The target was a bacterial polymerase nucleotidyl transferase domain-containing protein.

Target sequence: MKITKDKNLKIFIDQLRKHFGRNLKKIILFGSRARGDYTDDSDYDFILIFDEVTPQIKNKLDGLCLEMLLEHEMVISDFALTEEDLERKRYEPFIMNAKREGVLL

Starting minibinder sequence: MTSEEIVRRAHDLLRELVRDQPERRDFAFEILDRAIDHLRENPYSERARRKIKAALRNLFKRLQLSDRDADELFDLIIAVVDAEN

All structures and outcomes were computed by structure prediction, and none was measured in an experiment.

## Step 1: Arg62→Ile

Arg62, in the binder's third helix, formed salt bridges with target Asp62 and Asp78, packed against Asp62 and Cys65, and hydrogen-bonded to the backbone of Ile76. Replacing it with isoleucine reduced predicted binding relative to the starting design. The variant could not be placed reliably on the target, perhaps because a hydrocarbon side chain offered the two carboxylates no polar partner.

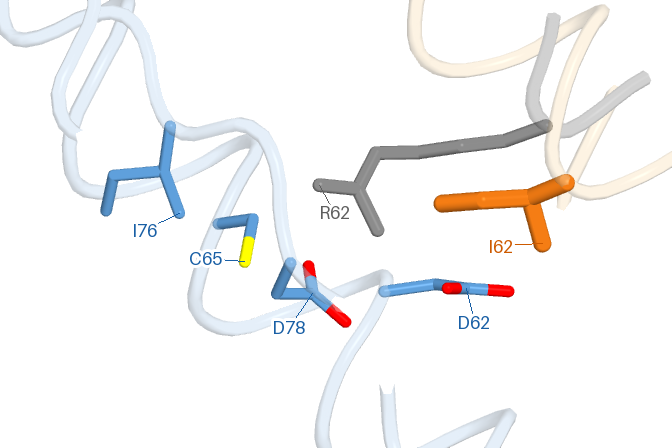
Arg62→Ile near target Asp62, Cys65, Ile76 and Asp78, with the old side chain gray, the new one orange and target residues blue. In every panel, a dashed line is a polar contact in that particular model; a bond that most other predictions lack is treated as absent in the text.

## Step 2: Arg62→Tyr

The same arginine, with its two salt bridges, was changed to tyrosine. The calculation disfavored this mutation and left the binding mode uncertain. Tyrosine can donate a hydrogen bond, but its rigid ring may have been unable to position the hydroxyl usefully.

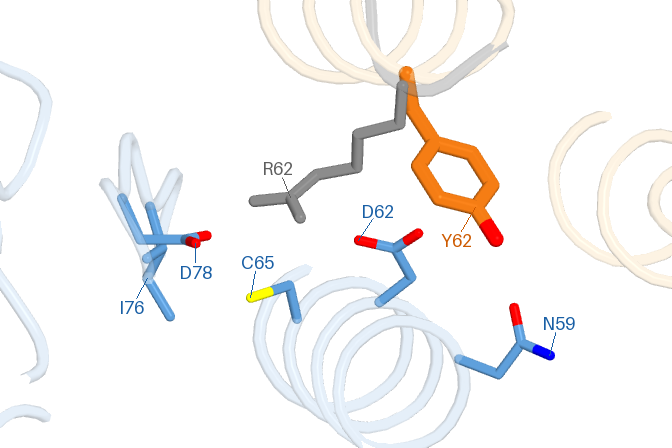
Arg62→Tyr, overlaid on the earlier pose, near target Asn59, Asp62, Cys65, Ile76 and Asp78.

## Step 3: Arg62→Met

Methionine next took the place of the arginine that bridged target Asp62 and Asp78. This variant was predicted to bind more weakly, again without a dependable pose. Length and flexibility were apparently insufficient without a polar tip, and the starting design was retained.

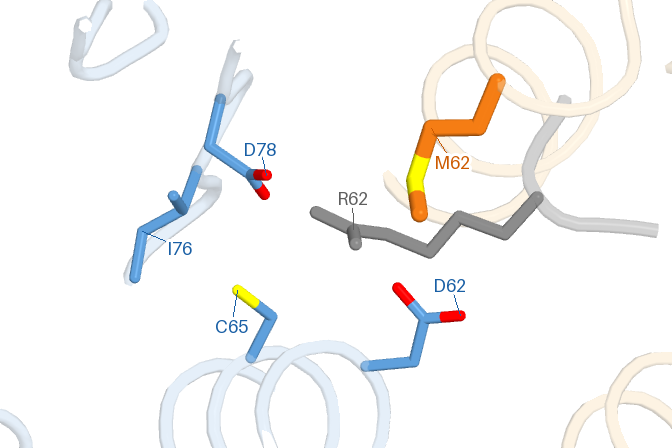
Arg62→Met near target Asp62, Cys65, Ile76 and Asp78.

## Step 4: Ser45→Asp

Binder Ser45 lay in a loop and had no persistent contact with the target. With aspartate there, predicted binding was improved, and the variant became the best design so far. Asp45 made no lasting contact either, but binder Arg34 gained a salt bridge with target Glu67. Any benefit was probably indirect.

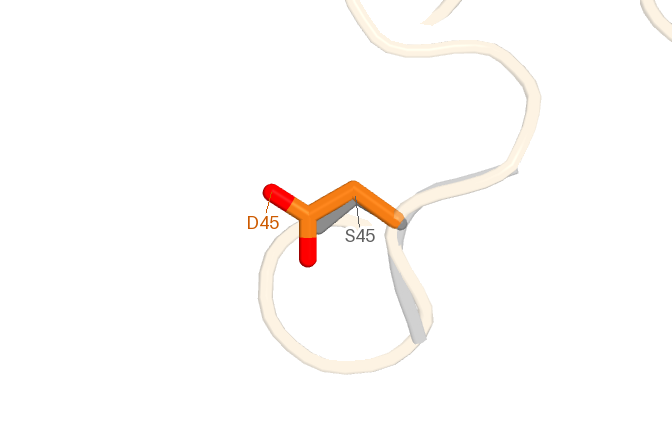
Ser45→Asp, with the old binder overlaid on the new pose and no target residue close enough to draw.

## Step 5: Glu23→Trp

Glu23, in the binder's second helix, also lacked a steady partner on the target. Its mutation to tryptophan was expected to hurt relative to the best design so far, and was dropped. The ring only grazed target Asn59, while the bridge from binder Arg34 to target Glu67 disappeared. The added bulk seemed to offer little packing in return.

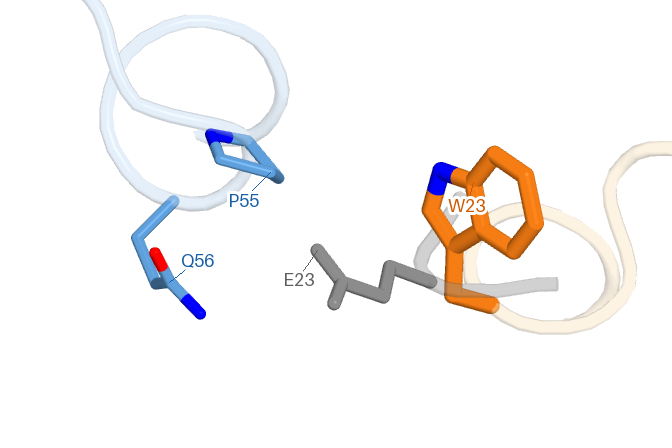
Glu23→Trp near target Pro55 and Gln56.

## Step 6: Arg24→Trp

The neighboring binder residue, Arg24, hydrogen-bonded to target Asn59 and paired with target Asp62. The tryptophan variant was far inferior by the score and was discarded. No reliable arrangement of the complex emerged. Lost charge pairing, the bulk of the ring, or both could have been responsible.

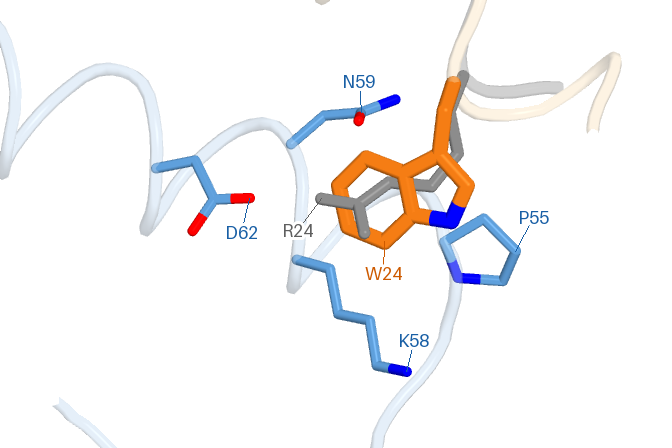
Arg24→Trp, overlaid on the earlier pose, near target Pro55, Lys58, Asn59 and Asp62.

## Step 7: Ala35→Leu

Ala35, farther along the binder's second helix, made no regular contact with the target. Leucine in its place was strongly favored by the calculation and joined Asp45 in the best design so far.

Leu35 packed against target Leu70, and the binder shifted. Binder Lys51 traded a hydrogen bond to the backbone of target Glu73 for one to that of Leu70, against which it also packed. Binder Asn58 reached target Leu66, while binder His38 and Ala55 left target Leu70 and Leu69, respectively. The larger nonpolar side chain plausibly covered this leucine-rich patch better, though the rearrangement may also have contributed.

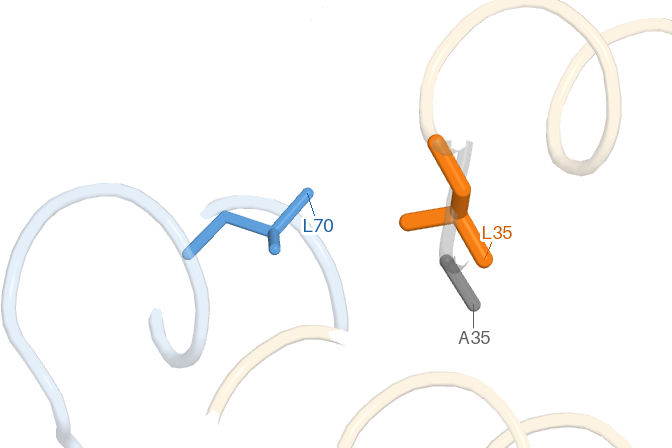
Ala35→Leu beside target Leu70.

## Step 8: Phe29→Met

Phe29 sat in the same binder helix without consistently touching the target. Changing it to methionine greatly improved predicted binding, and this mutation was carried forward with the previous two.

Met29 made no steady contact either, but the pose moved again. Binder Arg24, Ile31 and Arg34 gained packing against target Pro55, Asp62 and Leu66, respectively, while binder Leu35 and Lys51 released target Leu70. Altered packing within the binder may have reseated the helix, although the contacts did not establish a cause.

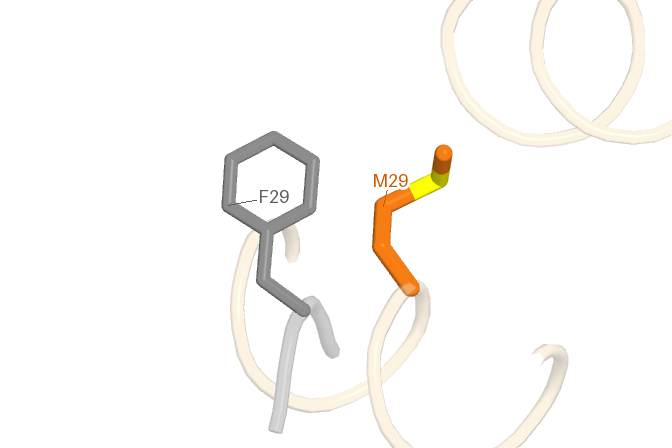
Phe29→Met, with no target residue close enough to draw.

## Step 9: Arg47→Tyr

Arg47, in the binder's third helix, formed salt bridges with target Asp40 and Glu73 and packed against the latter. With tyrosine substituted, the binder was predicted to bind much more weakly, so arginine stayed. Tyr47 still touched Glu73 and hydrogen-bonded to it, but both salt bridges were gone and the pose changed. A neutral donor appeared to be a poor substitute for positive charge between these acidic loop residues.

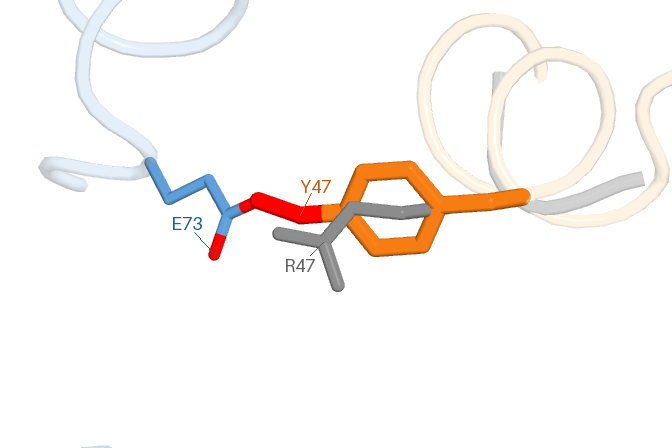
Arg47→Tyr beside target Glu73, with the old binder overlaid on the new pose.

## Step 10: Lys51→Leu

One turn along the binder helix, Lys51 hydrogen-bonded to the backbone of target Asp40 and packed against target Val75. Leucine here was inferior by the score and was not kept. It settled against target Leu69 and Leu70 as the binder shifted, and binder Arg24, Ile31 and Arg34 lost the packing gained in step 8. The new hydrophobic contacts evidently did not compensate for these losses and the missing hydrogen bond.

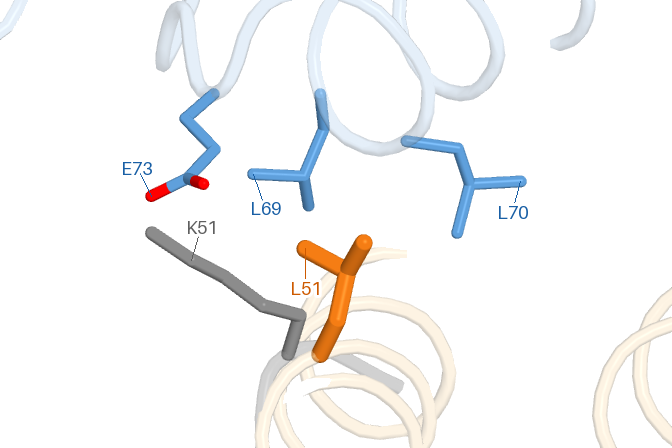
Lys51→Leu near target Leu69, Leu70 and Glu73, with the old binder overlaid on the new pose.

## Step 11: Asn58→Lys

Asn58, in the binder's third helix, hydrogen-bonded to target Asp43 and the backbone of Ile76, and packed against Ile76 and Ser77. The calculation strongly disfavored lysine, which was rejected. Lys58 of the binder formed a salt bridge with target Asp43 and still touched Ser77, but lost both interactions with Ile76. A short amide probably fitted this target strand better than a long, charged side chain.

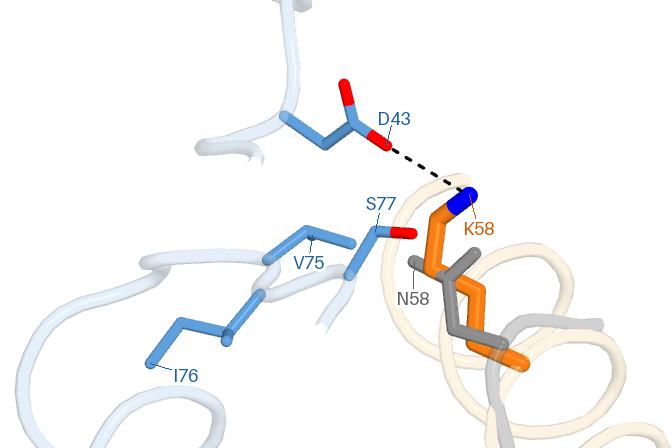
Asn58→Lys near target Asp43, Val75, Ile76 and Ser77.

## Step 12: Arg34→Leu

From the binder's second helix, Arg34 lay against target Leu66 and formed a salt bridge with Glu67. Predicted binding was reduced when leucine replaced it, and the mutation was set aside. Leu34 maintained neither contact, and binder Leu35 moved from target Leu66 to Leu70. Arginine likely served two purposes, packing through its aliphatic stem and pairing through its charged tip.

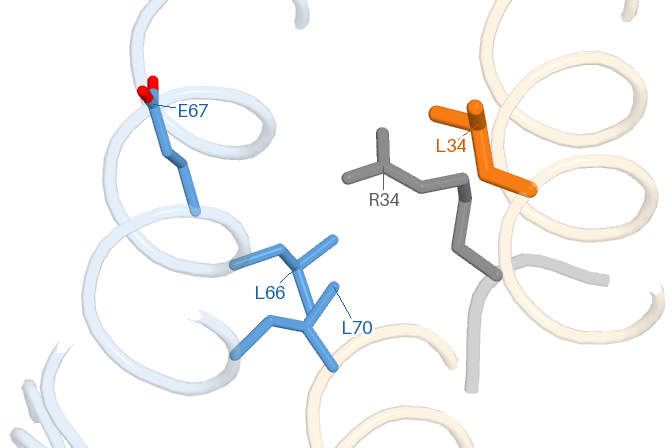
Arg34→Leu near target Leu66, Glu67 and Leu70.

## Step 13: Arg47→Glu

Binder Arg47, the partner of target Asp40 and Glu73, was changed to glutamate. This reversal of charge was expected to hurt considerably and was not adopted. Glu47 lay close to the similarly charged target Glu73, and the binder shifted. Together with step 9, the result suggested a need for positive charge here, with repulsion a possible further penalty.

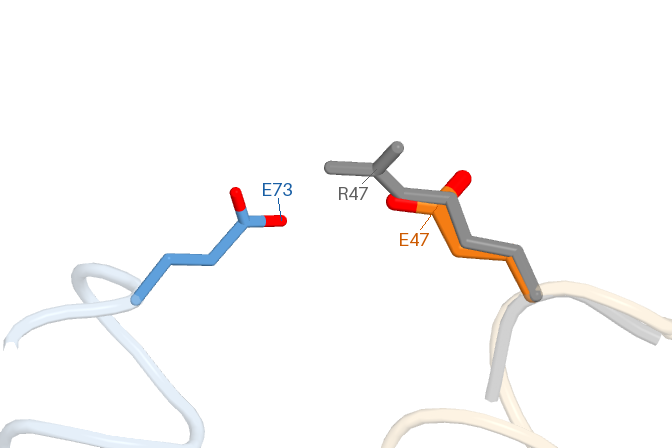
Arg47→Glu beside target Glu73, with the old binder overlaid on the new pose.

## Step 14: Leu59→Ile

Leu59, in the binder's third helix, packed against target Asp62. The isoleucine variant was predicted to bind more weakly, so leucine remained. Ile59 only brushed Asp62, although binder Arg62 gained packing against target Asp62 and Asp78. Branching nearer the backbone may have shortened the side chain's reach or suited the helix less well.

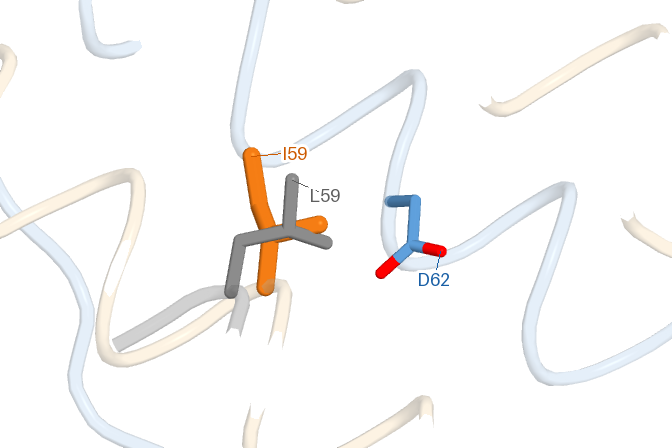
Leu59→Ile beside target Asp62.

## Step 15: Arg62→Asn

In the best design so far, binder Arg62 still formed salt bridges with target Asp62 and Asp78. Mutation to asparagine left predicted binding essentially unchanged, and arginine was retained.

Asn62 hydrogen-bonded to target Asp78, while binder Lys51 and Lys61 gained hydrogen bonds to the backbones of target Glu73 and Asp78, respectively. These may have offset the lost bridges. Positive charge thus seemed dispensable when a compact polar group replaced it, although steps 1–3 had used a different parent design and were not strictly comparable.

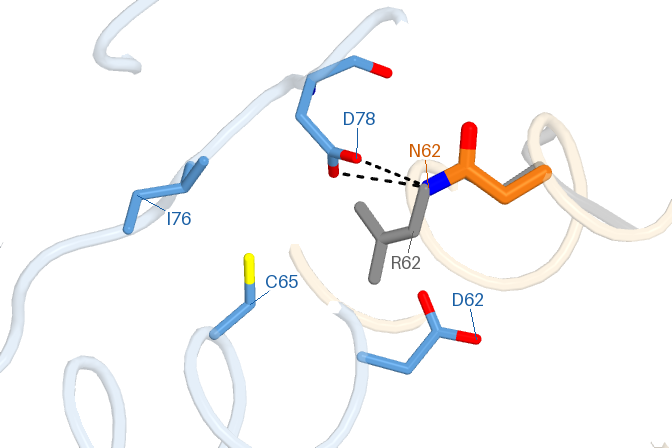
Arg62→Asn near target Asp62, Cys65, Ile76 and Asp78.

## Step 16: Lys51→Thr

Threonine replaced binder Lys51, which had contacted target Val75 and the backbone of Asp40. Predicted binding was sharply reduced, and the mutation was discarded. Thr51 packed against target Leu70 instead, and binder Arg24 and Ile31 lost their packing on target Pro55 and Asp62. Like leucine, threonine presumably lacked the reach and terminal amine needed for the original contacts.

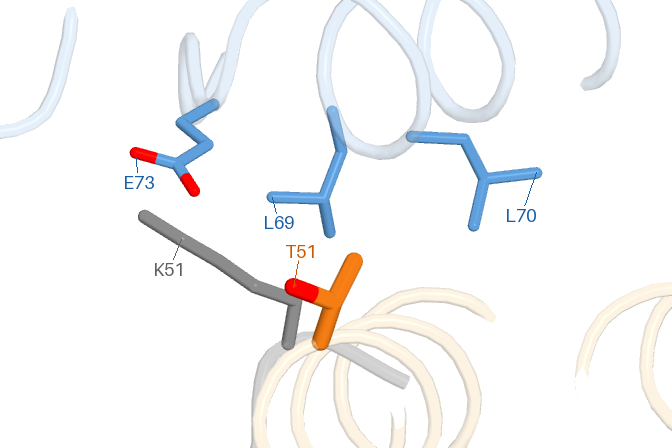
Lys51→Thr near target Leu69, Leu70 and Glu73, with the old binder overlaid on the new pose.

## What the predictions favored

The best design overall came from step 8 and carried Phe29→Met/Ala35→Leu/Ser45→Asp. It was far superior to the starting design by the score, and its interface was modelled with confidence.

Final minibinder sequence: MTSEEIVRRAHDLLRELVRDQPERRDFAMEILDRLIDHLRENPYDERARRKIKAALRNLFKRLQLSDRDADELFDLIIAVVDAEN

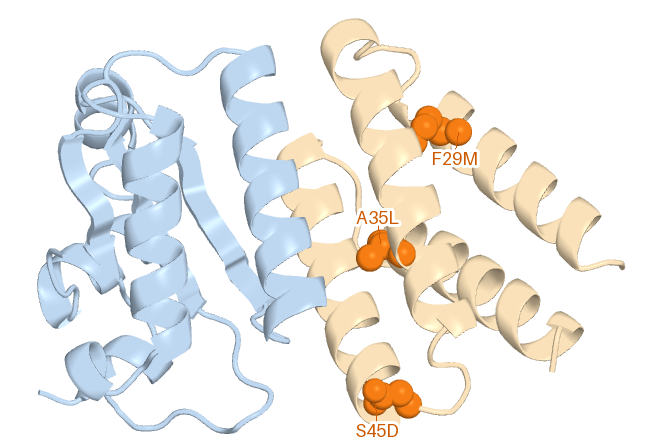
The final complex, with the target pale blue, the binder pale orange and the side chains changed from the start as orange spheres.

The predictions favored nonpolar packing along the target helix bearing Leu66, Leu69 and Leu70. Leucine was preferred to alanine at binder position 35, where it finally rested on target Leu66, and to isoleucine at position 59. Binder Phe27, Ile31, His38 and Ala55 also covered this helix but were not varied. Binder Met29 and Asp45 appeared to help indirectly, even though Asp45 ended near the like charge of target Glu73.

Around that packing, the calculation favored long, basic binder side chains: Arg24 for target Asp62, Arg34 for Glu67, Arg47 for Asp40 and Glu73, and Lys51 for the Asp40 backbone. Binder Arg50, also unvaried, paired with target Asp41. Near the target strand, binder position 58 favored asparagine over lysine, and position 62 accepted arginine or asparagine as a partner for target Asp78.

The changes to avoid, by these predictions, were nonpolar or aromatic replacements for the binder's salt-bridging arginines, negative charge at position 47, shorter side chains at 51 and tryptophan at 23. A new contact was no guarantee of tighter predicted binding when it came at the cost of existing ones.